# Substitutions in a minibinder against a Prp4p-related WD-40 repeat protein

The binder covered a group of β-strands and adjoining loops near the target's C-terminus, a surface with an exposed strand edge, a hydrophobic patch and several charged side chains. The target was a flowering-plant WD-40 repeat family protein related to the small nuclear ribonucleoprotein Prp4p. All structures here were modeled, and every effect on binding is a prediction drawn from them rather than a measurement.

Target sequence: MKTKYCGVLGVSFSPNKYHLVTGGEDNTCRVWDLRKKKSLYTIPAHSKLISQVKFEPQEGYFLVTASSDMTSKVWSGRDFKPVKTLSGHEAKVNSLDISEDAQYIVTVSHDWTIKLWRGSSNGGEDRMDMD

Starting design, 67 residues: MLYLEIYDKDGDLLKRAELDPEKLPASVTLRDGNKIKAFAVVYKDNTITAFSADPSDEFRVKLVDEN

Co-folded model of the target and the binder:
Amino acid sequence: MKTKYCGVLGVSFSPNKYHLVTGGEDNTCRVWDLRKKKSLYTIPAHSKLISQVKFEPQEGYFLVTASSDMTSKVWSGRDFKPVKTLSGHEAKVNSLDISEDAQYIVTVSHDWTIKLWRGSSNGGEDRMDMD
Amino acid sequence: MLYLEIYDKDGDLLKRAELDPEKLPASVTLRDGNKIKAFAVVYKDNTITAFSADPSDEFRVKLVDEN
Repeated sequence: MKTKYCGVLGVSFSPNKYHLVTGGEDNTCRVWDLRKKKSLYTIPAHSKLISQVKFEPQEGYFLVTASSDMTSKVWSGRDFKPVKTLSGHEAKVNSLDISEDAQYIVTVSHDWTIKLWRGSSNGGEDRMDMD
Repeated sequence: MLYLEIYDKDGDLLKRAELDPEKLPASVTLRDGNKIKAFAVVYKDNTITAFSADPSDEFRVKLVDEN
């Protein structure tokens, strides 16, 4: 009954309601199809556990994972391929969030810092699967 | 110009850091005499709230865009 929940530390629903992503102690980010109730992908996202996952809140164009490997990573919300790695924290990353306009990603870490990162598009482009 | 403003649990401003939006990523140390380990963060209504395991260290962080 609860064995699957023991390994999951983060969960996020896509705003388009088609996908659920989970991340946790097996270092992977799993993508689930909500309509088929089946796992679609397993992303070997990090080298250590994943403390949180979040979709971009308006359209789900990207998702972000935060990990004890001291990085966070951005993945395309369309095909779940890697977009970029948010490196710079000096200890495990405990939590993240994404601003409502998706311009900013915020992370907090055991290194006693908050870091602010650029999210989608601000002068940037685009490449649709990236920004 | 972007500013990151950190407030204590009583609403008093502890720190205001100027961030250059052209030089992201940017980092702000969570410290007012003691380093604070945040275990969670929420970004809502242009306000970042960071939570510590020590309830006496609760604080709020606000991102402000002026001009």

In the starting model, binder Ala26, Val28 and Leu30 paired backbone to backbone with target Leu116, Ile114 and Trp112. Binder Val41 and Tyr43 lay along a second target strand, at Ser95 and Asp97.

## Leu24→Met

Binder Leu24 sat in a loop against target Tyr104, Leu116 and Arg118. When methionine was put in its place, predicted affinity fell sharply. The variant could not be placed reliably on the target, so no contacts explained the loss, and the starting design remained the running best.

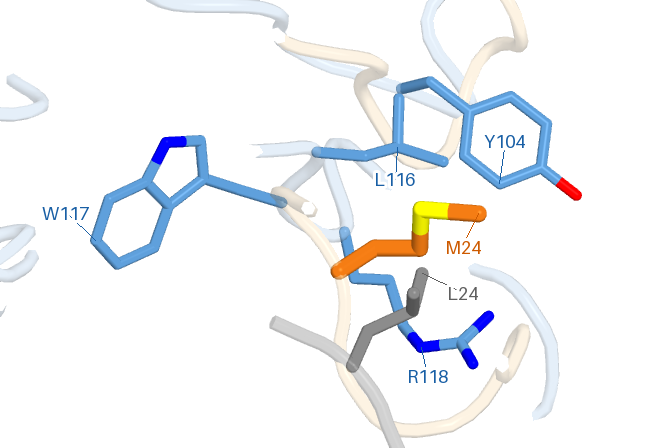
Leu24→Met overlaid on the earlier pose, with the old side chain gray, the new one orange, and target Tyr104, Leu116, Trp117 and Arg118 blue. In every panel, a dashed line is a polar contact in that particular model; some don't hold up in repeat predictions, and the text doesn't count them.

## Pro25→Val/Asp45→Thr/Ile48→Arg

In the binder's loops, Pro25 touched target Trp117 and Asp45 had no steady partner, while strand residue Ile48 met target Val106. The complex bearing these substitutions was likely looser than with the running best. Its geometry was uncertain. A charge beside hydrophobic Val106 may have been costly, but the step did not isolate it.

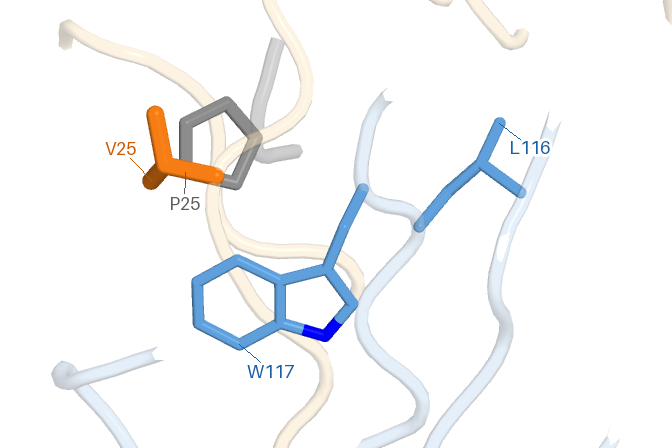
Pro25→Val overlaid on the earlier pose near target Leu116 and Trp117.

## Ala26→Asn/Ala40→Leu

Binder Ala26 paired with the backbone of target Leu116, and Ala40, on another strand, grazed target Ser95 and Val108. Compared with the running best, the pair was predicted to reduce affinity greatly. No dependable arrangement emerged. Either larger side chain might have hindered the close approach of the strands.

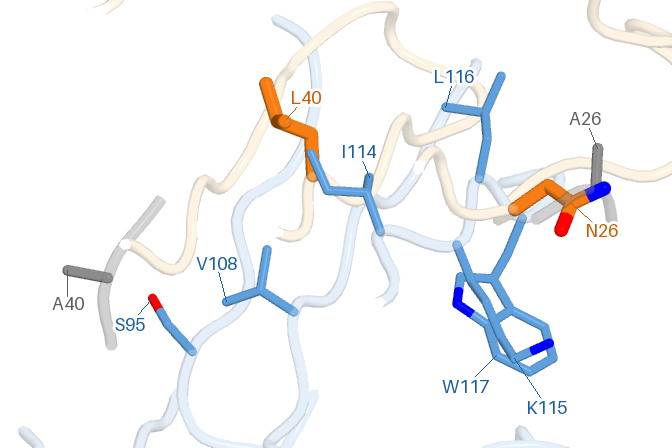
Ala26→Asn/Ala40→Leu overlaid on the earlier pose near target Ser95, Val108 and Leu116.

## Ala26→Val/Ser27→His/Val61→Ala

On the binder's strands, Ala26 paired with target Leu116, Ser27 hydrogen-bonded to target Lys115, and Val61 touched target Ile114. With these substitutions applied, binding was presumably much reduced. The model left the interface unresolved, though losing the serine hydroxyl or the valine's hydrophobic bulk could have contributed.

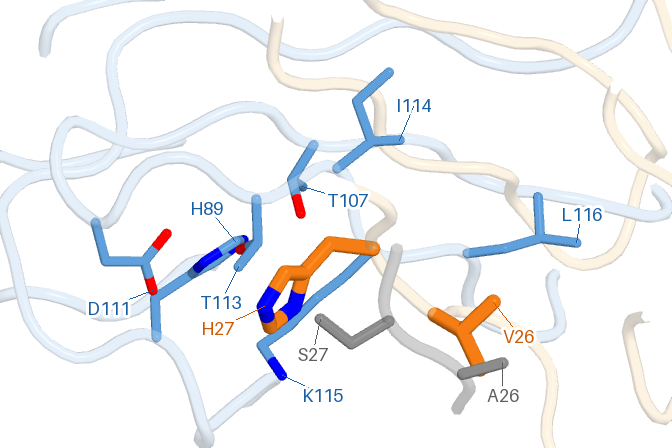
Ala26→Val/Ser27→His overlaid on the earlier pose near target Ile114, Lys115 and Leu116.

## Ala40→Val/Val41→Ile

Binder Ala40 only brushed the target, whereas its strand neighbor Val41 made a backbone hydrogen bond to target Ser95 and nestled against Leu96, Val106 and Val108. Had this step gone ahead, the running best was expected to be by far the better binder. The variant's position was unclear; perhaps this stretch had little room for extra bulk.

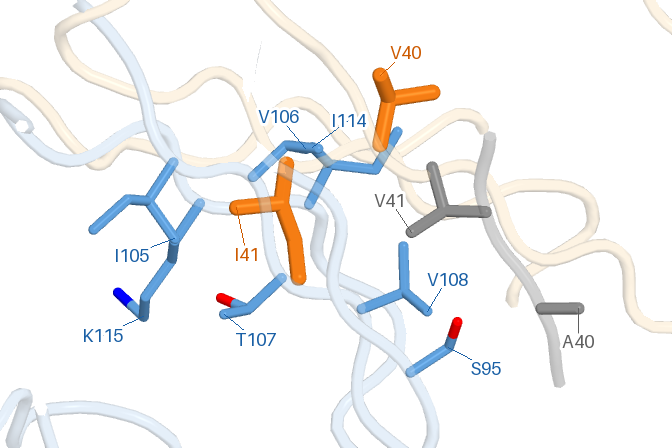
Ala40→Val/Val41→Ile overlaid on the earlier pose near target Ser95, Val106 and Val108.

## Pro21→Ala

Binder Pro21, in a loop, made a backbone hydrogen bond to target Arg118. The binder bearing alanine underperformed the running best in the predictions. It had no well-defined placement. Alanine retains the backbone carbonyl, so proline may have mattered by holding the loop in shape.

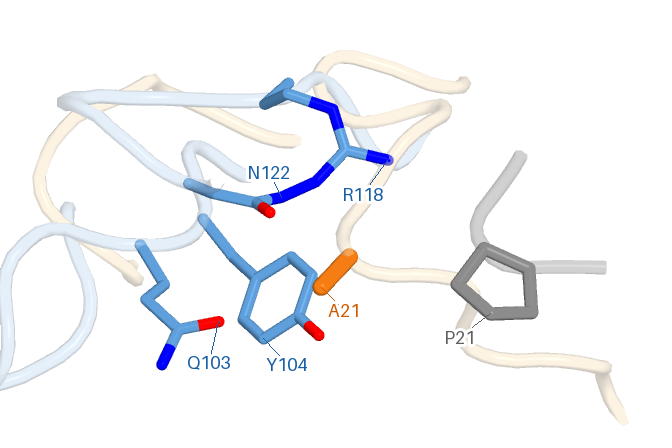
Pro21→Ala overlaid on the earlier pose near target Tyr104 and Arg118.

## Ile48→Phe

Binder Ile48 rested on target Val106 in the still unchanged starting design. When phenylalanine was put into this strand position, predicted affinity rose, and the variant became the running best.

The ring kept Val106 and also reached target Asp97, Ile98, Ser99 and Tyr104, while binder Tyr43 exchanged its contact with Val106 for one with target Glu100. The broad aromatic side chain probably covered surface that isoleucine had left open.

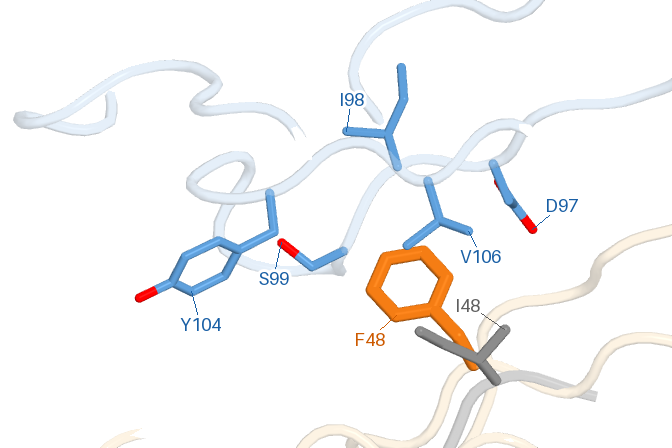
Ile48→Phe with target Asp97, Ile98, Ser99, Tyr104 and Val106.

## Leu2→Val/Ala26→Glu/Lys37→Arg

Leu2, on the binder's first strand, touched target Tyr104, Ala26 paired with target Leu116, and loop residue Lys37 lay against target His110 and Trp112. The resulting complex was likely far looser than with the running best. Without a trustworthy structure the cause stayed open, although this was another unfavorable combination that enlarged Ala26.

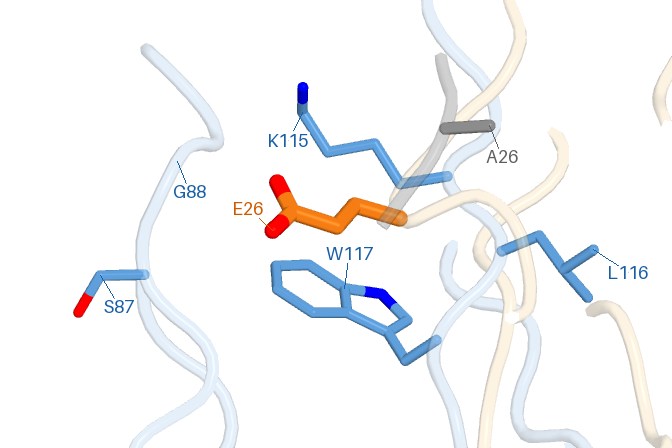
Ala26→Glu overlaid on the earlier pose near target Lys115, Leu116 and Trp117.

## Ser27→Asp

Binder Ser27 hydrogen-bonded to target Lys115 from the pairing strand. Compared with the running best, aspartate was predicted to reduce affinity severely. A carboxylate beside a lysine looks complementary, but no reliable complex was obtained to show why it fared poorly here.

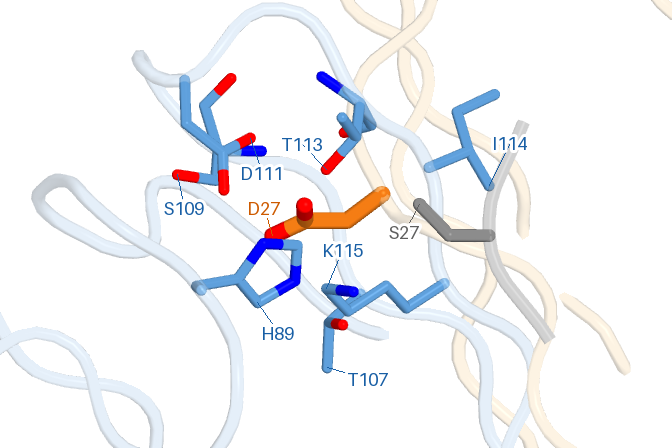
Ser27→Asp overlaid on the earlier pose near target Asp111, Thr113 and Lys115.

## Leu24→Met/Leu30→Ala

Binder Leu24 touched target Tyr104, Leu116 and Arg118. Leu30, also in a loop, paired with the backbone of target Trp112 and leaned on Trp112 and Ile114. With both replaced, binding was presumably far weaker. The binding mode was undetermined. Alanine would offer less hydrophobic cover, but Leu24→Met had already fared badly without it.

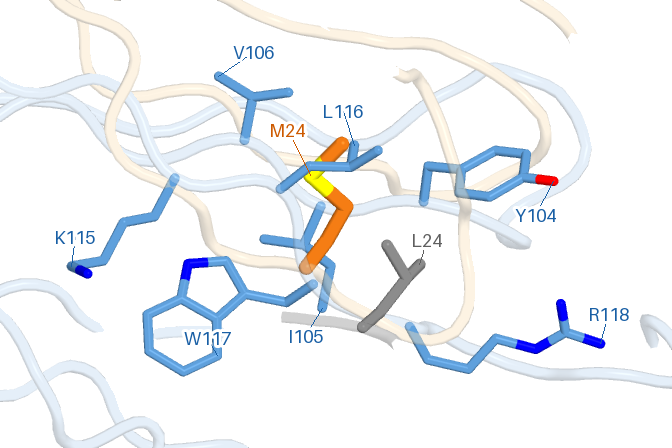
Leu24→Met overlaid on the earlier pose near target Tyr104, Leu116 and Arg118.

## Tyr43→Asn

Binder strand residue Tyr43 made a backbone hydrogen bond to target Asp97 and lay along Asp97 through Glu100. Had asparagine been adopted, the running best was expected to remain the better binder.

Asn43 only skimmed Asp97 and Glu100, and the binder shifted. Its Lys37 left target Trp112, Ala38 left target Val108, and Val41 lost its hydrogen bond to target Ser95. The tyrosine ring therefore seemed to help seat the whole segment.

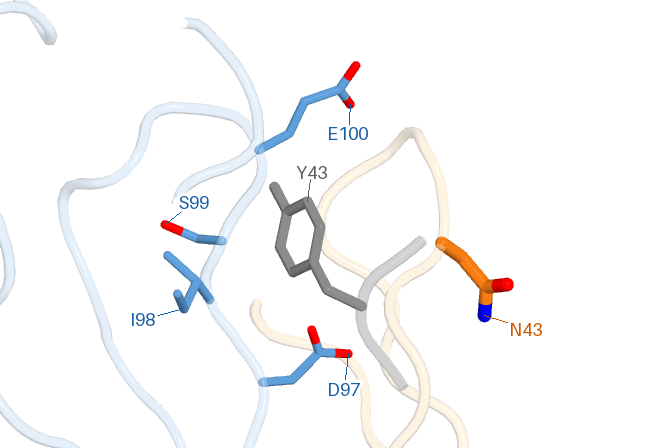
Tyr43→Asn with target Asp97, Ile98, Ser99 and Glu100.

## Asp65→Phe

Asp65, on the binder's last strand, had no consistent contact with the target. The binder bearing phenylalanine there underperformed the running best by a wide predicted margin. It found no convincing placement, and the contacts offered no explanation.

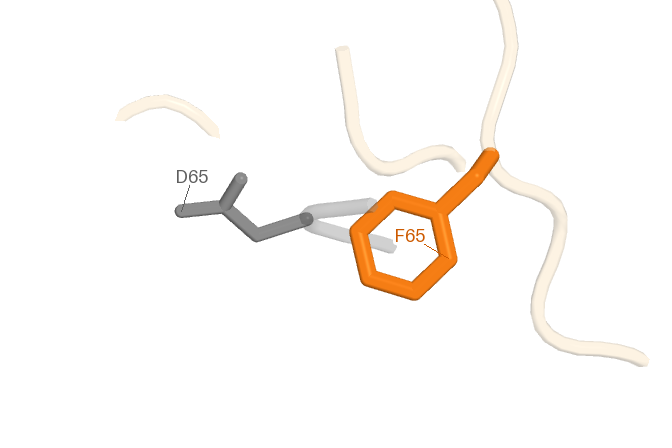
Asp65→Phe overlaid on the earlier pose, with no target residue near enough to draw.

## Leu63→Phe

Binder Leu63, on the same strand, touched target Tyr104 and Leu116. When phenylalanine was put there, computed affinity fell steeply. The complex was too uncertain to inspect, but the larger ring may not have fitted among the neighbors it had in this design.

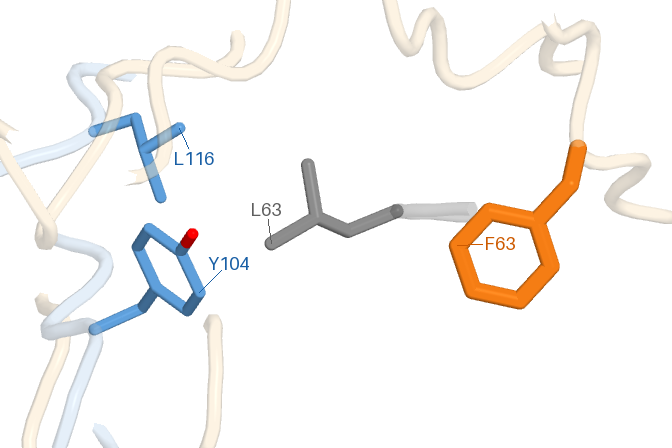
Leu63→Phe overlaid on the earlier pose near target Tyr104 and Leu116.

## Leu24→Val/Lys35→Gln

In the binder's loops, Leu24 met target Tyr104, Leu116 and Arg118, and Lys35 lay against target Trp112. The complex with both substitutions was likely much looser than with the running best. No clear interface emerged. Valine may have lacked the reach needed at position 24, though its effect was not separated from the glutamine's.

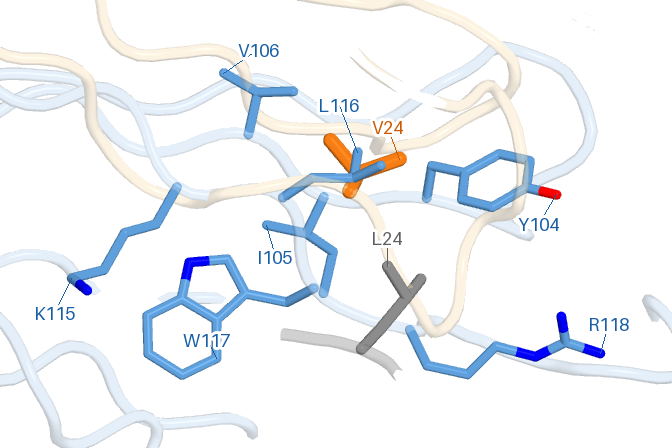
Leu24→Val overlaid on the earlier pose near target Tyr104, Leu116 and Arg118.

## Lys35→Asn/Lys37→Leu

Both binder loop lysines touched target Trp112, and Lys37 also reached target His110. Compared with the running best, replacing them was predicted to reduce affinity greatly. The variant's contacts could not be established. Lysine can lay its long chain and positive charge against an aromatic ring, an interaction that may have been lost.

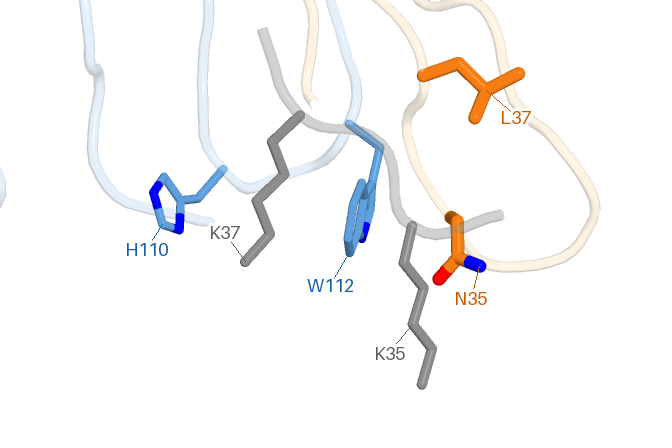
Lys35→Asn/Lys37→Leu overlaid on the earlier pose near target His110 and Trp112.

## Ser27→Asp/Phe39→Asp/Asp65→Phe

On the binder's strands, Ser27 hydrogen-bonded to target Lys115, Phe39 grazed target Asn94 and Ser95, and Asp65 lacked a steady partner. With all three substitutions applied, binding was presumably enhanced, and they joined Phe48 in the running best.

Asp27 formed a salt bridge with Lys115, Asp39 hydrogen-bonded to target His110, and Phe65 settled against target Tyr104, which binder Leu2 no longer touched. Binder Val28 and Leu63 gained contacts with target Ile114 and Val106, respectively, while Ala38 lost its backbone hydrogen bond to Asn94.

Ser27→Asp and Asp65→Phe had each been strongly disfavored alone, so the gain appeared to depend on context. Phe39→Asp was never tried by itself and could not be given the credit.

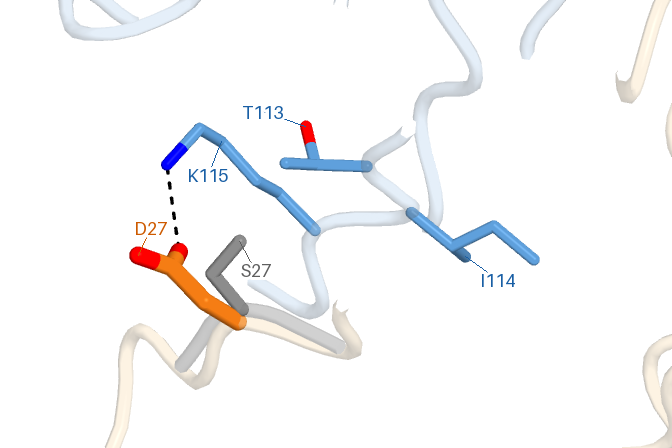
Ser27→Asp with target Thr113, Ile114 and Lys115.

## Leu24→Met/Leu63→Phe

Binder Leu24 still touched target Tyr104, Leu116 and Arg118, while Leu63 now rested on target Val106. With this step, the running best was expected to be outperformed as a binder, and both substitutions were carried forward.

Met24 kept Leu116 and Arg118 but left Tyr104, and Phe63 spanned target Val106, Ile114 and Leu116. Binder Leu2 regained Tyr104, Pro21 closed against Arg118, and Phe48 reached target Ile105, although Asp39 lost its bond to target His110.

Each substitution had fared badly alone in an earlier design. Flexible methionine may have made room for the ring, or the preceding step may have prepared the site for both.

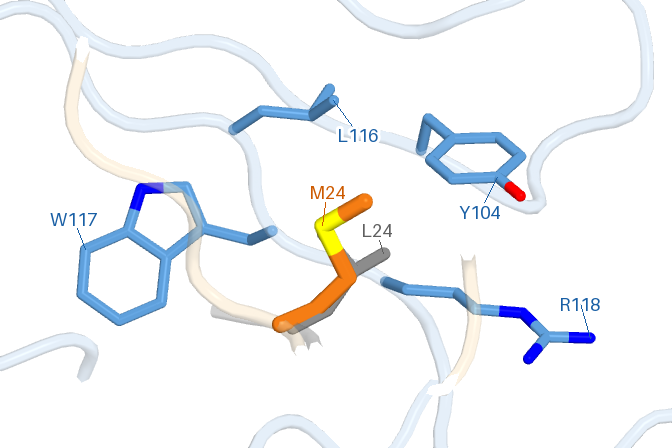
Leu24→Met with target Tyr104, Leu116, Trp117 and Arg118.

## Ile36→Glu

Binder loop residue Ile36 made only glancing contact with target Trp112 and Ile114. The binder bearing glutamate outperformed the running best in the predictions and took its place.

Glu36 itself merely brushed Trp112. However, binder Leu30 recovered its backbone pairing with Trp112 and its contacts with Trp112 and Ile114. Binder Lys35 and Lys37 left Trp112, and Leu2 left target Tyr104. The benefit was probably indirect, with a side chain that prefers water letting the loop rearrange.

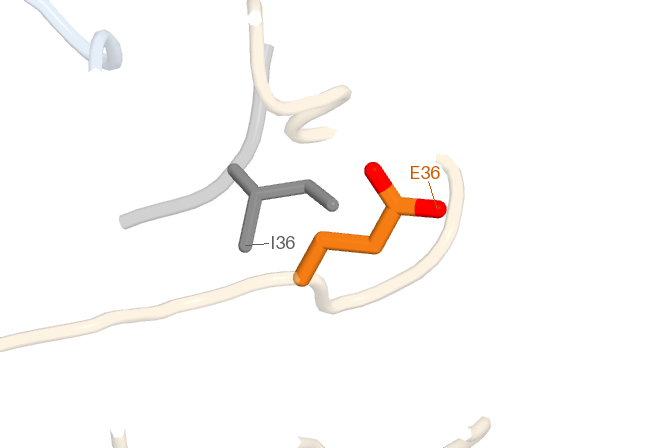
Ile36→Glu with the old binder overlaid on the new pose and no target residue near enough to draw.

## Asp27→Asn/Ala40→Asp/Val61→Leu

On the binder's strands, Asp27 formed the salt bridge with target Lys115, Ala40 grazed target Ser95 and Val108, and Val61 touched target Ile114. When these substitutions were put in, predicted affinity fell sharply, and none was kept.

Asp40 hydrogen-bonded to Ser95 and Leu61 retained Ile114, but Asn27 moved to target Trp117, which binder Pro25 lost. Binder Ala26 now paired with target Arg118 instead of Leu116, and Val28 paired with Leu116. The strand had apparently slipped by two residues, perhaps partly because the salt bridge no longer held it in register.

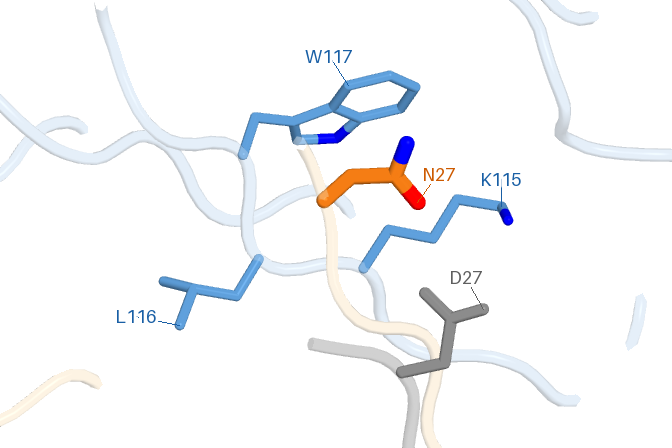
Asp27→Asn with the old binder overlaid on the new pose near target Lys115, Leu116 and Trp117.

## The final design and what the target wants

The best design overall carried Leu24→Met/Ser27→Asp/Ile36→Glu/Phe39→Asp/Ile48→Phe/Leu63→Phe/Asp65→Phe. It was predicted to bind far better than the start, and its interface was modeled with confidence.

Final sequence: MLYLEIYDKDGDLLKRAELDPEKMPADVTLRDGNKEKADAVVYKDNTFTAFSADPSDEFRVKFVFEN

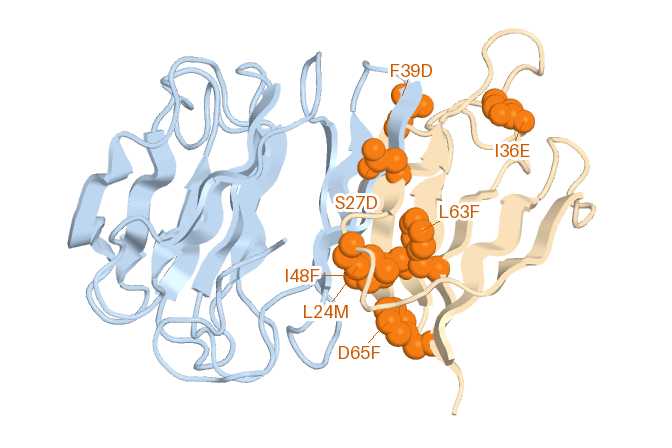
The whole final complex, with the target pale blue, the binder pale orange, and side chains that differ from the start as orange spheres.

The predictions favored a binder that extended the target's sheet, with Ala26, Val28 and Leu30 paired to target Leu116, Ile114 and Trp112. Every combination that enlarged position 26 was disfavored. In the final design, acidic Asp27 and Glu22 met target Lys115 and Arg118, while Pro21 and Met24 also lay against Arg118.

They also favored broad hydrophobic cover. Binder Val41 and Tyr43 held the target strand at Ser95 and Asp97, and phenylalanines at 48, 63 and 65 together covered target Tyr104, Val106, Ile114 and Leu116. At binder position 36, on the rim, glutamate was preferred to isoleucine. Only Phe48 and Glu36 were isolated as predicted gains; Met24, Asp27, Phe63 and Phe65 were favored in combination but disfavored alone.

The models argued against replacing binder Pro21 with alanine or Tyr43 with asparagine. Less directly, because the evidence came from combined substitutions, they argued against added bulk at 40 and 41, arginine at 48, and neutralizing Asp27 once its salt bridge had formed.